The target is the BH2960 protein from Halalkalibacterium halodurans.

Target sequence: MSQHFAMERQALRQLRKLRVEKRPESVLQSLYAQAILEYAIFAYRKKEIDEAIDQALEKRDQDAFMSLTNKRQVFIDEYKNGKIVEEQGHKLQLLFF

Starting binder sequence: MSEEMKKEYEELKKELKELVNELRKKLKELGIEELEKELVELFEKINEKLDKFEEKYGVVEPVEELFEEIVIDILDMVEEYFKSQ

Modelled complex:
């Protein structure tokens, strides 16, 4: 929870910083929307994987646990370098870790 | 903060939360492209209200904190959207 909340605040501060760079408001609004979607997708996928791992541990299901921990590593690798969102040539790199 | 500013701040806060709640009511009907468009429009409306307040009172920390609170509400709402898919 606290890492997830800190990540969201860091991204929000980056988006507010962009407001002072004299971008058109429509570009800023689109980058906000895209950032919200990407962070929500990340949070949802992380929660799904972590809950599935917890369930596998509770059931002592070793095969499920091993499969899910591999899936979690693939998920981490997918987001490790962040994602770029773009609107009308303006780019913003979103960081998740 | 003056009494007039406090009243307008509370009205701003109420209006922003109502905007988020209006989108929340229709989330289940939206596909992903429709949701993105609605989010753009939501931020457009939020920015208009913030700009109006800031034109009168300048940029102040309580409004910055309100913006963060509203964005967190929006994130929670969109997380629930993906849960329901």
């Amino acid at each position: 929870m606290s890492q997830h909340f800190a990540m969201e605040r860091q991204a929000l501060r980056q988006l507010r910083k962009l407001r002072v760079e004299k971008r058109p408001e429509s570009v800023l609004q689109s980058l906000y929307a895209q950032a919200i979607l990407e962070y929500a997708i990340f949070a949802y996928r992380k929660k799904e994987i972590d809950e599935a791992i917890d369930q596998a541990l509770e059931k002592r299901d070793q095969d499920a646990f091993m499969s899910l921990t591999n899936k979690r590593q693939v998920f981490i690798d997918e987001y490790k370098n962040g994602k770029i969102v773009e609107e009308q040539g303006h780019k913003l790199q979103l960081l998740f870790f | 903060m003056s009494e007039e500013m406090k009243k307008e701040y509370e009205e701003l806060k109420k209006e922003l939360k109502e905007l988020v709640n209006e989108l929340r009511k229709k989330l289940k009907e939206l596909g992903i492209e429709e949701l993105e468009k609605e989010l753009v429009e939501l931020f457009e409306k939020i920015n208009e209200k913030l700009d109006k307040f800031e034109e009168k009172y300048g940029v102040v920390e309580p409004v910055e904190e309100l913006f963060e609170e509203i964005v967190i509400d929006i994130l929670d709402m969109v997380e629930e959207y993906f849960k329901s898919q």

All structures and binding effects described here are computed predictions, not measurements.

## Variant 1

Problem: Should N47L, in the binder's helix 2, be considered a downgrade from the starting design?

Solution: No, it is a predicted upgrade. N47 only grazes the target's R19, E25, Q29 and Y32, whereas L47 rests against Y32. A nonpolar side chain probably suits the aromatic ring better than a polar amide does. This variant becomes the reference, the design on which further mutations are made.

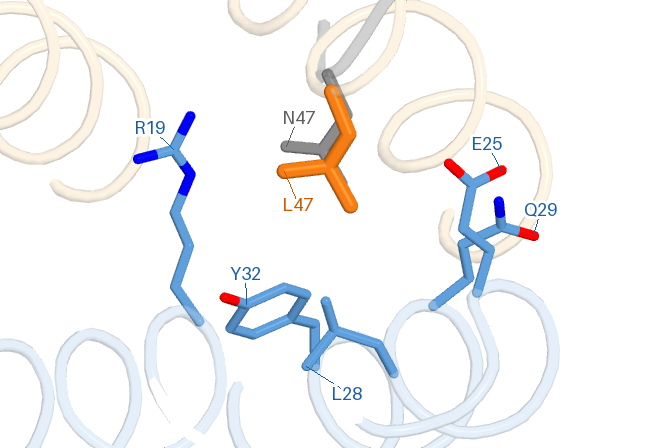
N47L beside target R19, E25, L28, Q29 and Y32, with the old side chain gray, the new one orange and target residues blue. In every panel, a dashed line is a polar contact in that particular model; the text goes by what most predictions agree on, which may be fewer bonds.

## Variant 2

Problem: Is there any predicted binding penalty from L75Q+E79I, both in helix 3?

Solution: Yes, a large predicted penalty. L75 lies against target I36, while Q75 turns to target A6 and hydrogen-bonds to the backbone of M7. I79 keeps the contacts E79 makes with target A40 and A43 and removes a negative charge near E8. Binder F67 and I72 also lose touch with target R19 and L12, respectively. The lost nonpolar contacts may outweigh the gains, though neither mutation is tested alone. The reference stays.

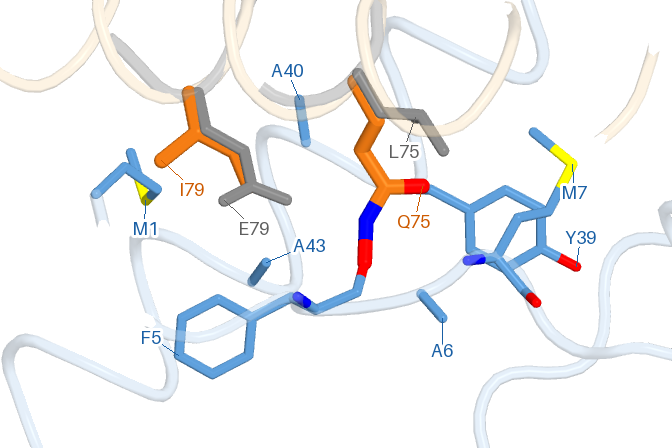
L75Q+E79I with target F5, A6, M7, Y39, A40 and A43.

## Variant 3

Problem: Could L39M+L47V+F67A boost the binder's predicted affinity for the target?

Solution: No, predicted binding falls sharply. In the reference, helix 2 places L39 against target A33 and L37, and L47 against Y32, while F67 on helix 3 meets target R19 and Y32. The variant cannot be placed reliably on the target, so its contacts are unknown. Shrinking both of these partners of Y32 is a plausible cause, but L39M may contribute too. The mutations are dropped.

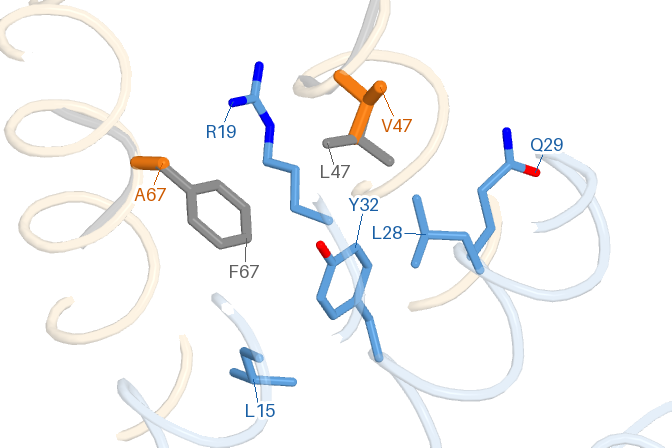
L47V+F67A, overlaid on the reference's pose, with target L15, R19, L28, Q29 and Y32.

## Variant 4

Problem: With L35Y+F43D+E44R in helix 2, would the binder be expected to hold the target more firmly?

Solution: No, far less firmly, by prediction. In the reference, L35 touches target L37, E44 touches Q29, and F43 spans Q29, Y32, A33 and I36. No dependable arrangement emerges for the variant. Putting a charged aspartate into the largely nonpolar site of F43 looks costly, although its effect cannot be separated from the other two. The reference is unchanged.

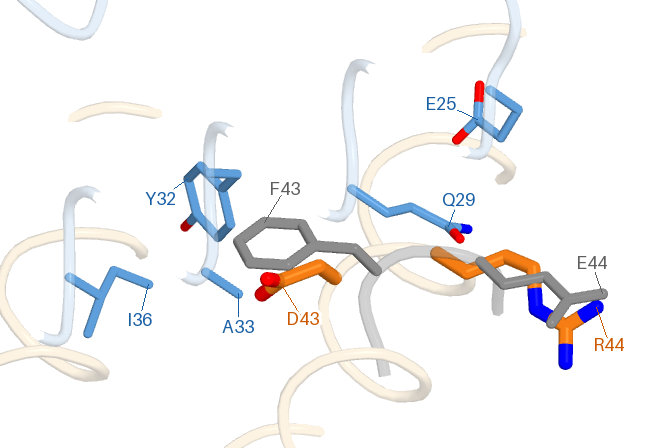
F43D+E44R with target E25, Q29, Y32, A33 and I36.

## Variant 5

Problem: Which tag fits V40T+V71L: better, worse or tie?

Solution: Better, in predicted binding. On helix 2, V40 only brushes target Q29, S30 and A33, while T40 settles against Q29. On helix 3, L71 keeps the partners of V71, target L12 and L15. Binder L47 also gains contact with target R19. Threonine may suit its polar neighbor, and the longer leucine may fill the nonpolar patch more fully. The pair shares the credit and enters the reference.

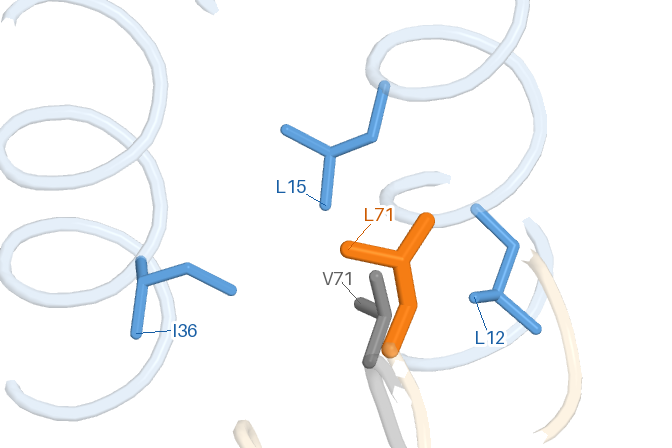
V71L with target L12, L15 and I36.

## Variant 6

Problem: Does F67R, in helix 3, count as a downgrade from the reference?

Solution: Yes, a large predicted downgrade. F67 lies against target R19 and Y32. R67 still touches R19, but it loses Y32 and brings two positive charges together. The salt bridges from binder D51 to target R19 and from binder E68 to target R16 disappear. New contacts for binder L71 and L75 apparently cannot offset the lost ring and the likely repulsion. F67 stays.

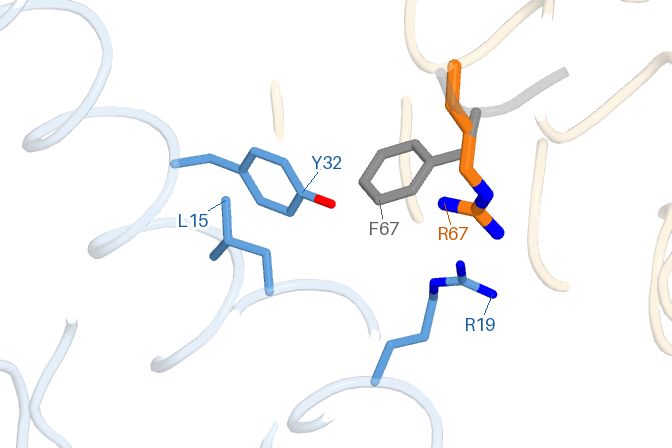
F67R with target L15, R19 and Y32.

## Variant 7

Problem: Does E64I+L75F, in helix 3, carry a computed binding penalty?

Solution: Yes, a heavy one is predicted. E64 forms salt bridges with target R16 and R19, whereas uncharged I64 merely rests against R16. F75 gives up the leucine's contact with target I36 for H4, E8, Y39 and A40. Binder L47 and F67 both lose target R19. Weaker engagement of the arginines may explain the drop, though the phenylalanine could share the blame. Neither mutation is kept.

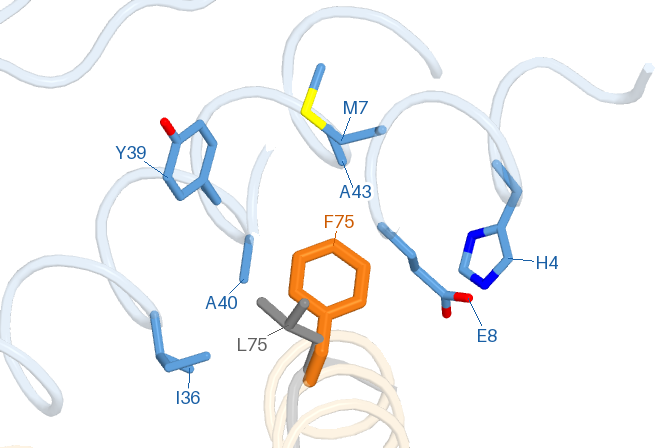
L75F with target H4, M7, E8, I36, Y39, A40 and A43.

## Variant 8

Problem: Could L50Q+F82I+K83L strengthen modelled binding?

Solution: No, predicted binding weakens. Near the end of helix 3, F82 covers target L37, A40, I41 and Y44, but the smaller I82 reaches only A40 and Y44. L83 keeps the lysine's contact with Y44 and replaces a like-charge encounter with target K47 by simple contact. On helix 2, Q50 engages target R19 more than L50 does, yet binder L47 and F67 lose that arginine. Reduced coverage by residue 82 is one reasonable explanation. The reference stands.

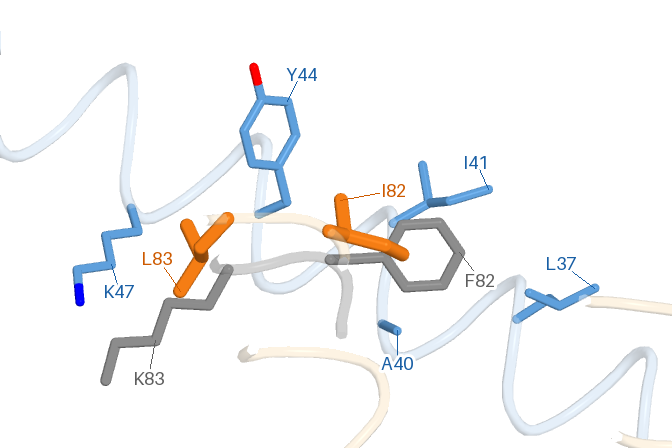
F82I+K83L with target L37, A40, I41, Y44 and K47.

## Variant 9

Problem: Would L39F, in helix 2, be expected to give the binder a firmer hold?

Solution: No, the modelled hold is much weaker. F39 keeps the leucine's partners, target A33 and L37, and adds I36, while binder E36 loses target L37. These contacts do little to explain so large a drop. The site may fit leucine's shape too closely to accept a rigid ring. L39 stays.

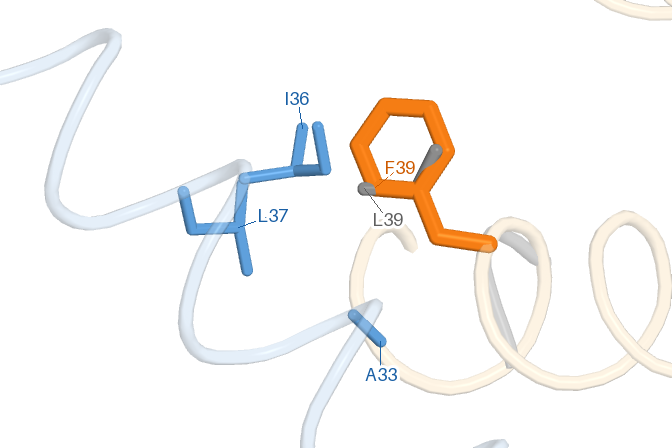
L39F with target A33, I36 and L37.

## Variant 10

Problem: Is F67D, in helix 3, better, worse or a tie?

Solution: Worse, in the prediction. D67 makes no lasting target contact, giving up the ring's hold on R19 and Y32. Binder E68 loses target L12 and its salt bridge to R16, although new bridges link binder E54 to target R16 and binder E79 to target K47. Both charges tried at position 67 lose Y32, which suggests that the nonpolar ring matters more than charge pairing. The reference keeps F67.

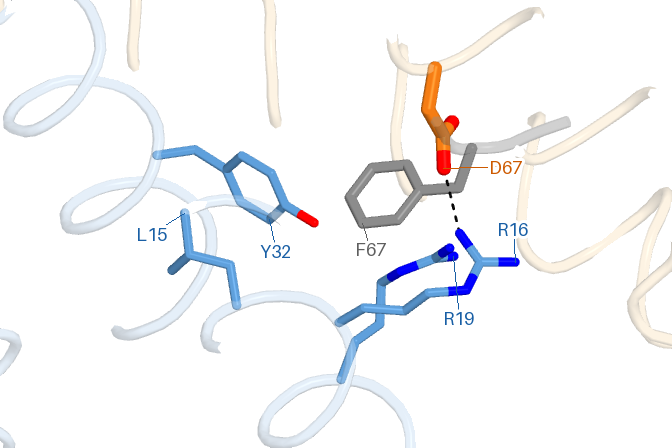
F67D with target L15, R16, R19 and Y32.

## Variant 11

Problem: Should L27A+E44K+V78A be considered a downgrade?

Solution: No, it is a computed upgrade. Position 27, in helix 1, has no stable target contact with either side chain. On helix 2, K44 touches target Q29 as E44 does. On helix 3, V78 sits against target I36 and A40, which A78 only skims. Binder I32 gains target L37, and binder L50 gains target R19. The mutated residues' own contacts do not explain the gain; smaller side chains may let the helices settle differently. All three join the reference.

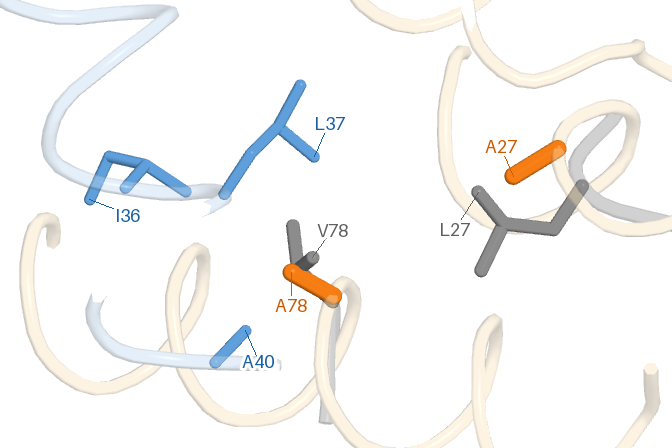
V78A+L27A with target I36, L37 and A40.

## Variant 12

Problem: Any modelled binding penalty from L75W+K83V, in helix 3?

Solution: None is predicted, and no bonus either. W75 trades the leucine's contact with target I36 for M7, E8, A11 and Y39, while V83 touches target Y44 as K83 does. The broad ring may recover on one surface what it gives up on another, so bulk at 75 is not necessarily harmful. The reference is retained.

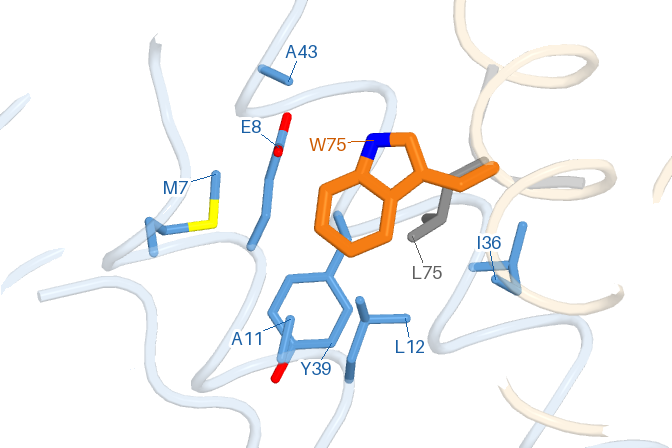
L75W with target M7, E8, A11, L12, I36, Y39 and A43.

## Variant 13

Problem: Could L39Q, in helix 2, raise the computed affinity?

Solution: No, predicted affinity drops steeply. L39 nestles against target A33 and L37, and with glutamine there the complex has no trustworthy placement. Those nonpolar side chains offer an amide no hydrogen bonds. Together with L39F, this suggests that the site needs both nonpolar character and the right shape. L39 remains.

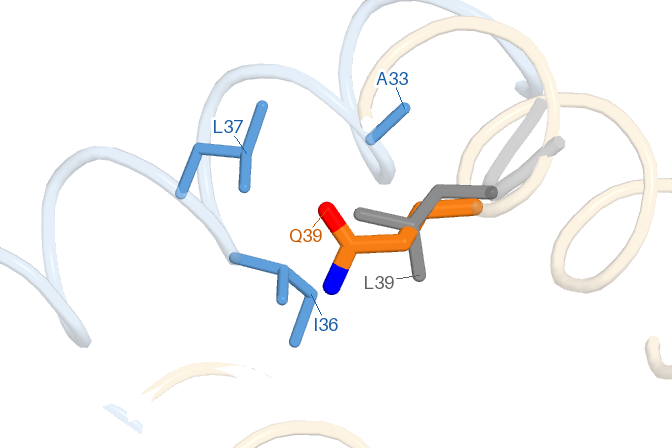
L39Q, overlaid on the reference's pose, with target A33, I36 and L37.

## Variant 14

Problem: Would F43Y+L71M be expected to make the binder grip more tightly?

Solution: No, the predicted grip is far looser. On helix 2, Y43 keeps target Y32 but exchanges I36 for Q29. On helix 3, M71 keeps target L12 but exchanges L15 for Y32. Binder L47 loses target Y32, and binder L50 loses R19. The added hydroxyl and the more flexible methionine look conservative, yet either could unsettle a close nonpolar fit. Both are discarded.

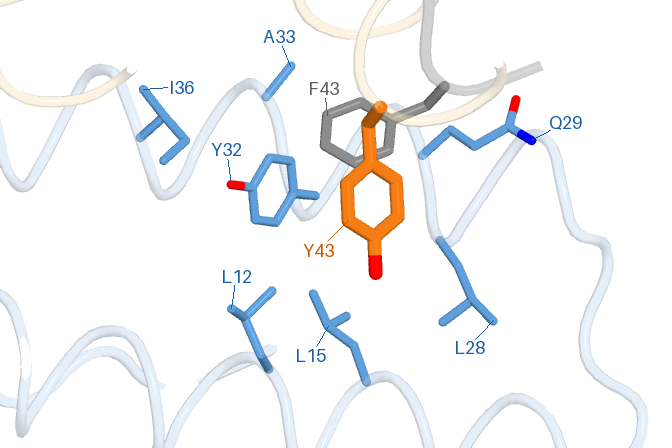
F43Y with target L12, L15, L28, Q29, Y32, A33 and I36.

## Variant 15

Problem: How should F67L+I74Y+K83Y, all in helix 3, be tagged: better, worse or tie?

Solution: Worse, by a wide predicted margin. L67 keeps target Y32 but loses R19. Y74 touches target I36 as I74 does, and Y83 adds target K47 to the existing Y44 contact. Binder E68 moves its salt bridge from target R16 to R9, and binder L50 loses R19. Poorer coverage of R19 or crowding by Y74 could be responsible, but the effects are entangled. The reference holds.

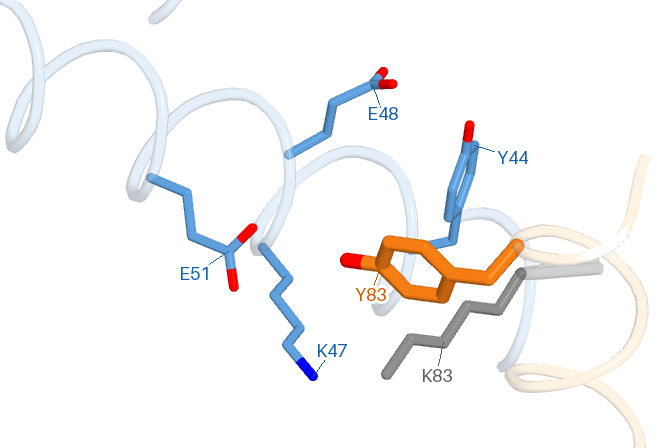
K83Y with target Y44, K47, E48 and E51.

## Variant 16

Problem: Is L39G+T40D+E68I a downgrade from the reference?

Solution: Yes, a severe predicted downgrade. On helix 2, G39 has no side chain to meet target A33 and L37, while D40 adds hydrogen bonds to the threonine's partner, target Q29. On helix 3, I68 touches target R9, L12 and R13 but forfeits the glutamate's salt bridge to R16. The binder shifts, and its I32, L35 and E36 all lose target L37. The new hydrogen bonds seem a poor exchange for these losses. The mutations are not kept.

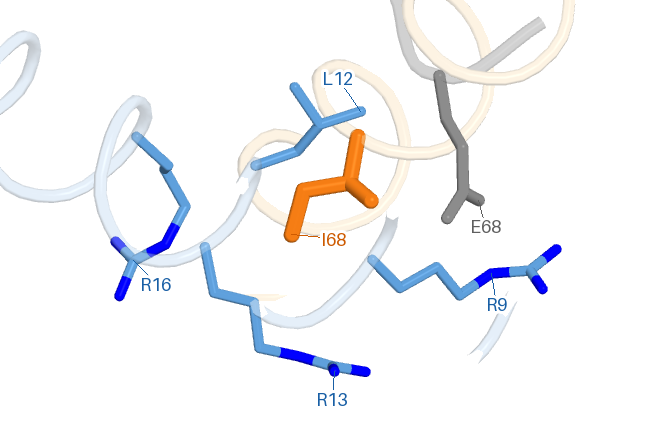
E68I with target R9, L12, R13 and R16.

## What the target wants

The best design overall is variant 11, carrying L27A+V40T+E44K+N47L+V71L+V78A. Its predicted binding is far better than the starting design's, and its interface is modelled with confidence.

Final binder sequence: MSEEMKKEYEELKKELKELVNELRKKAKELGIEELEKELTELFKKILEKLDKFEEKYGVVEPVEELFEEILIDILDMAEEYFKSQ

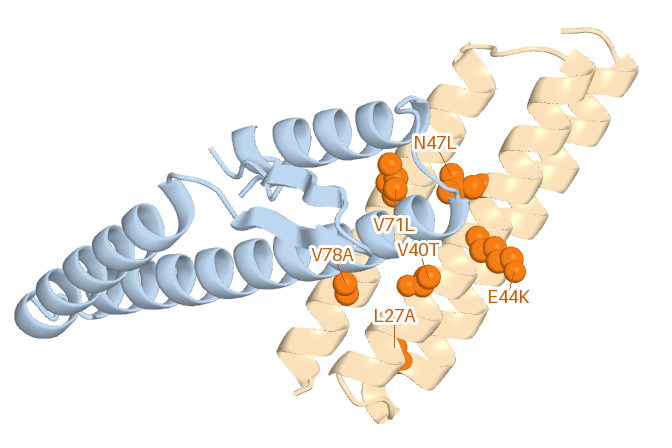
The final complex, with the target pale blue, the binder pale orange and side chains that differ from the start as orange spheres.

The predictions favor binder helices 2 and 3 presenting well-fitted nonpolar side chains to the target's helices. Single mutations give the clearest evidence: leucine at 39 against target A33 and L37, leucine at 47 against Y32, and phenylalanine at 67 against R19 and Y32. Combined mutations also support binder F43 on target Y32 and I36, L71 on L12 and L15, and F82 on L37, A40, I41 and Y44.

Around this core, the favored design pairs acids with the target's arginines: binder D51 and E54 with R19, and E68 with R16. It accommodates threonine at 40 and lysine at 44 beside target Q29, and alanine at 78. Positions 75 and 83 show some latitude.

The predictions argue against a ring or a polar amide at 39, either charge at 67, and, less conclusively, replacing F43, shrinking F82 or removing the acids at 64 and 68. Extra contacts or hydrogen bonds are not expected to help if they cost the binder its nonpolar fit.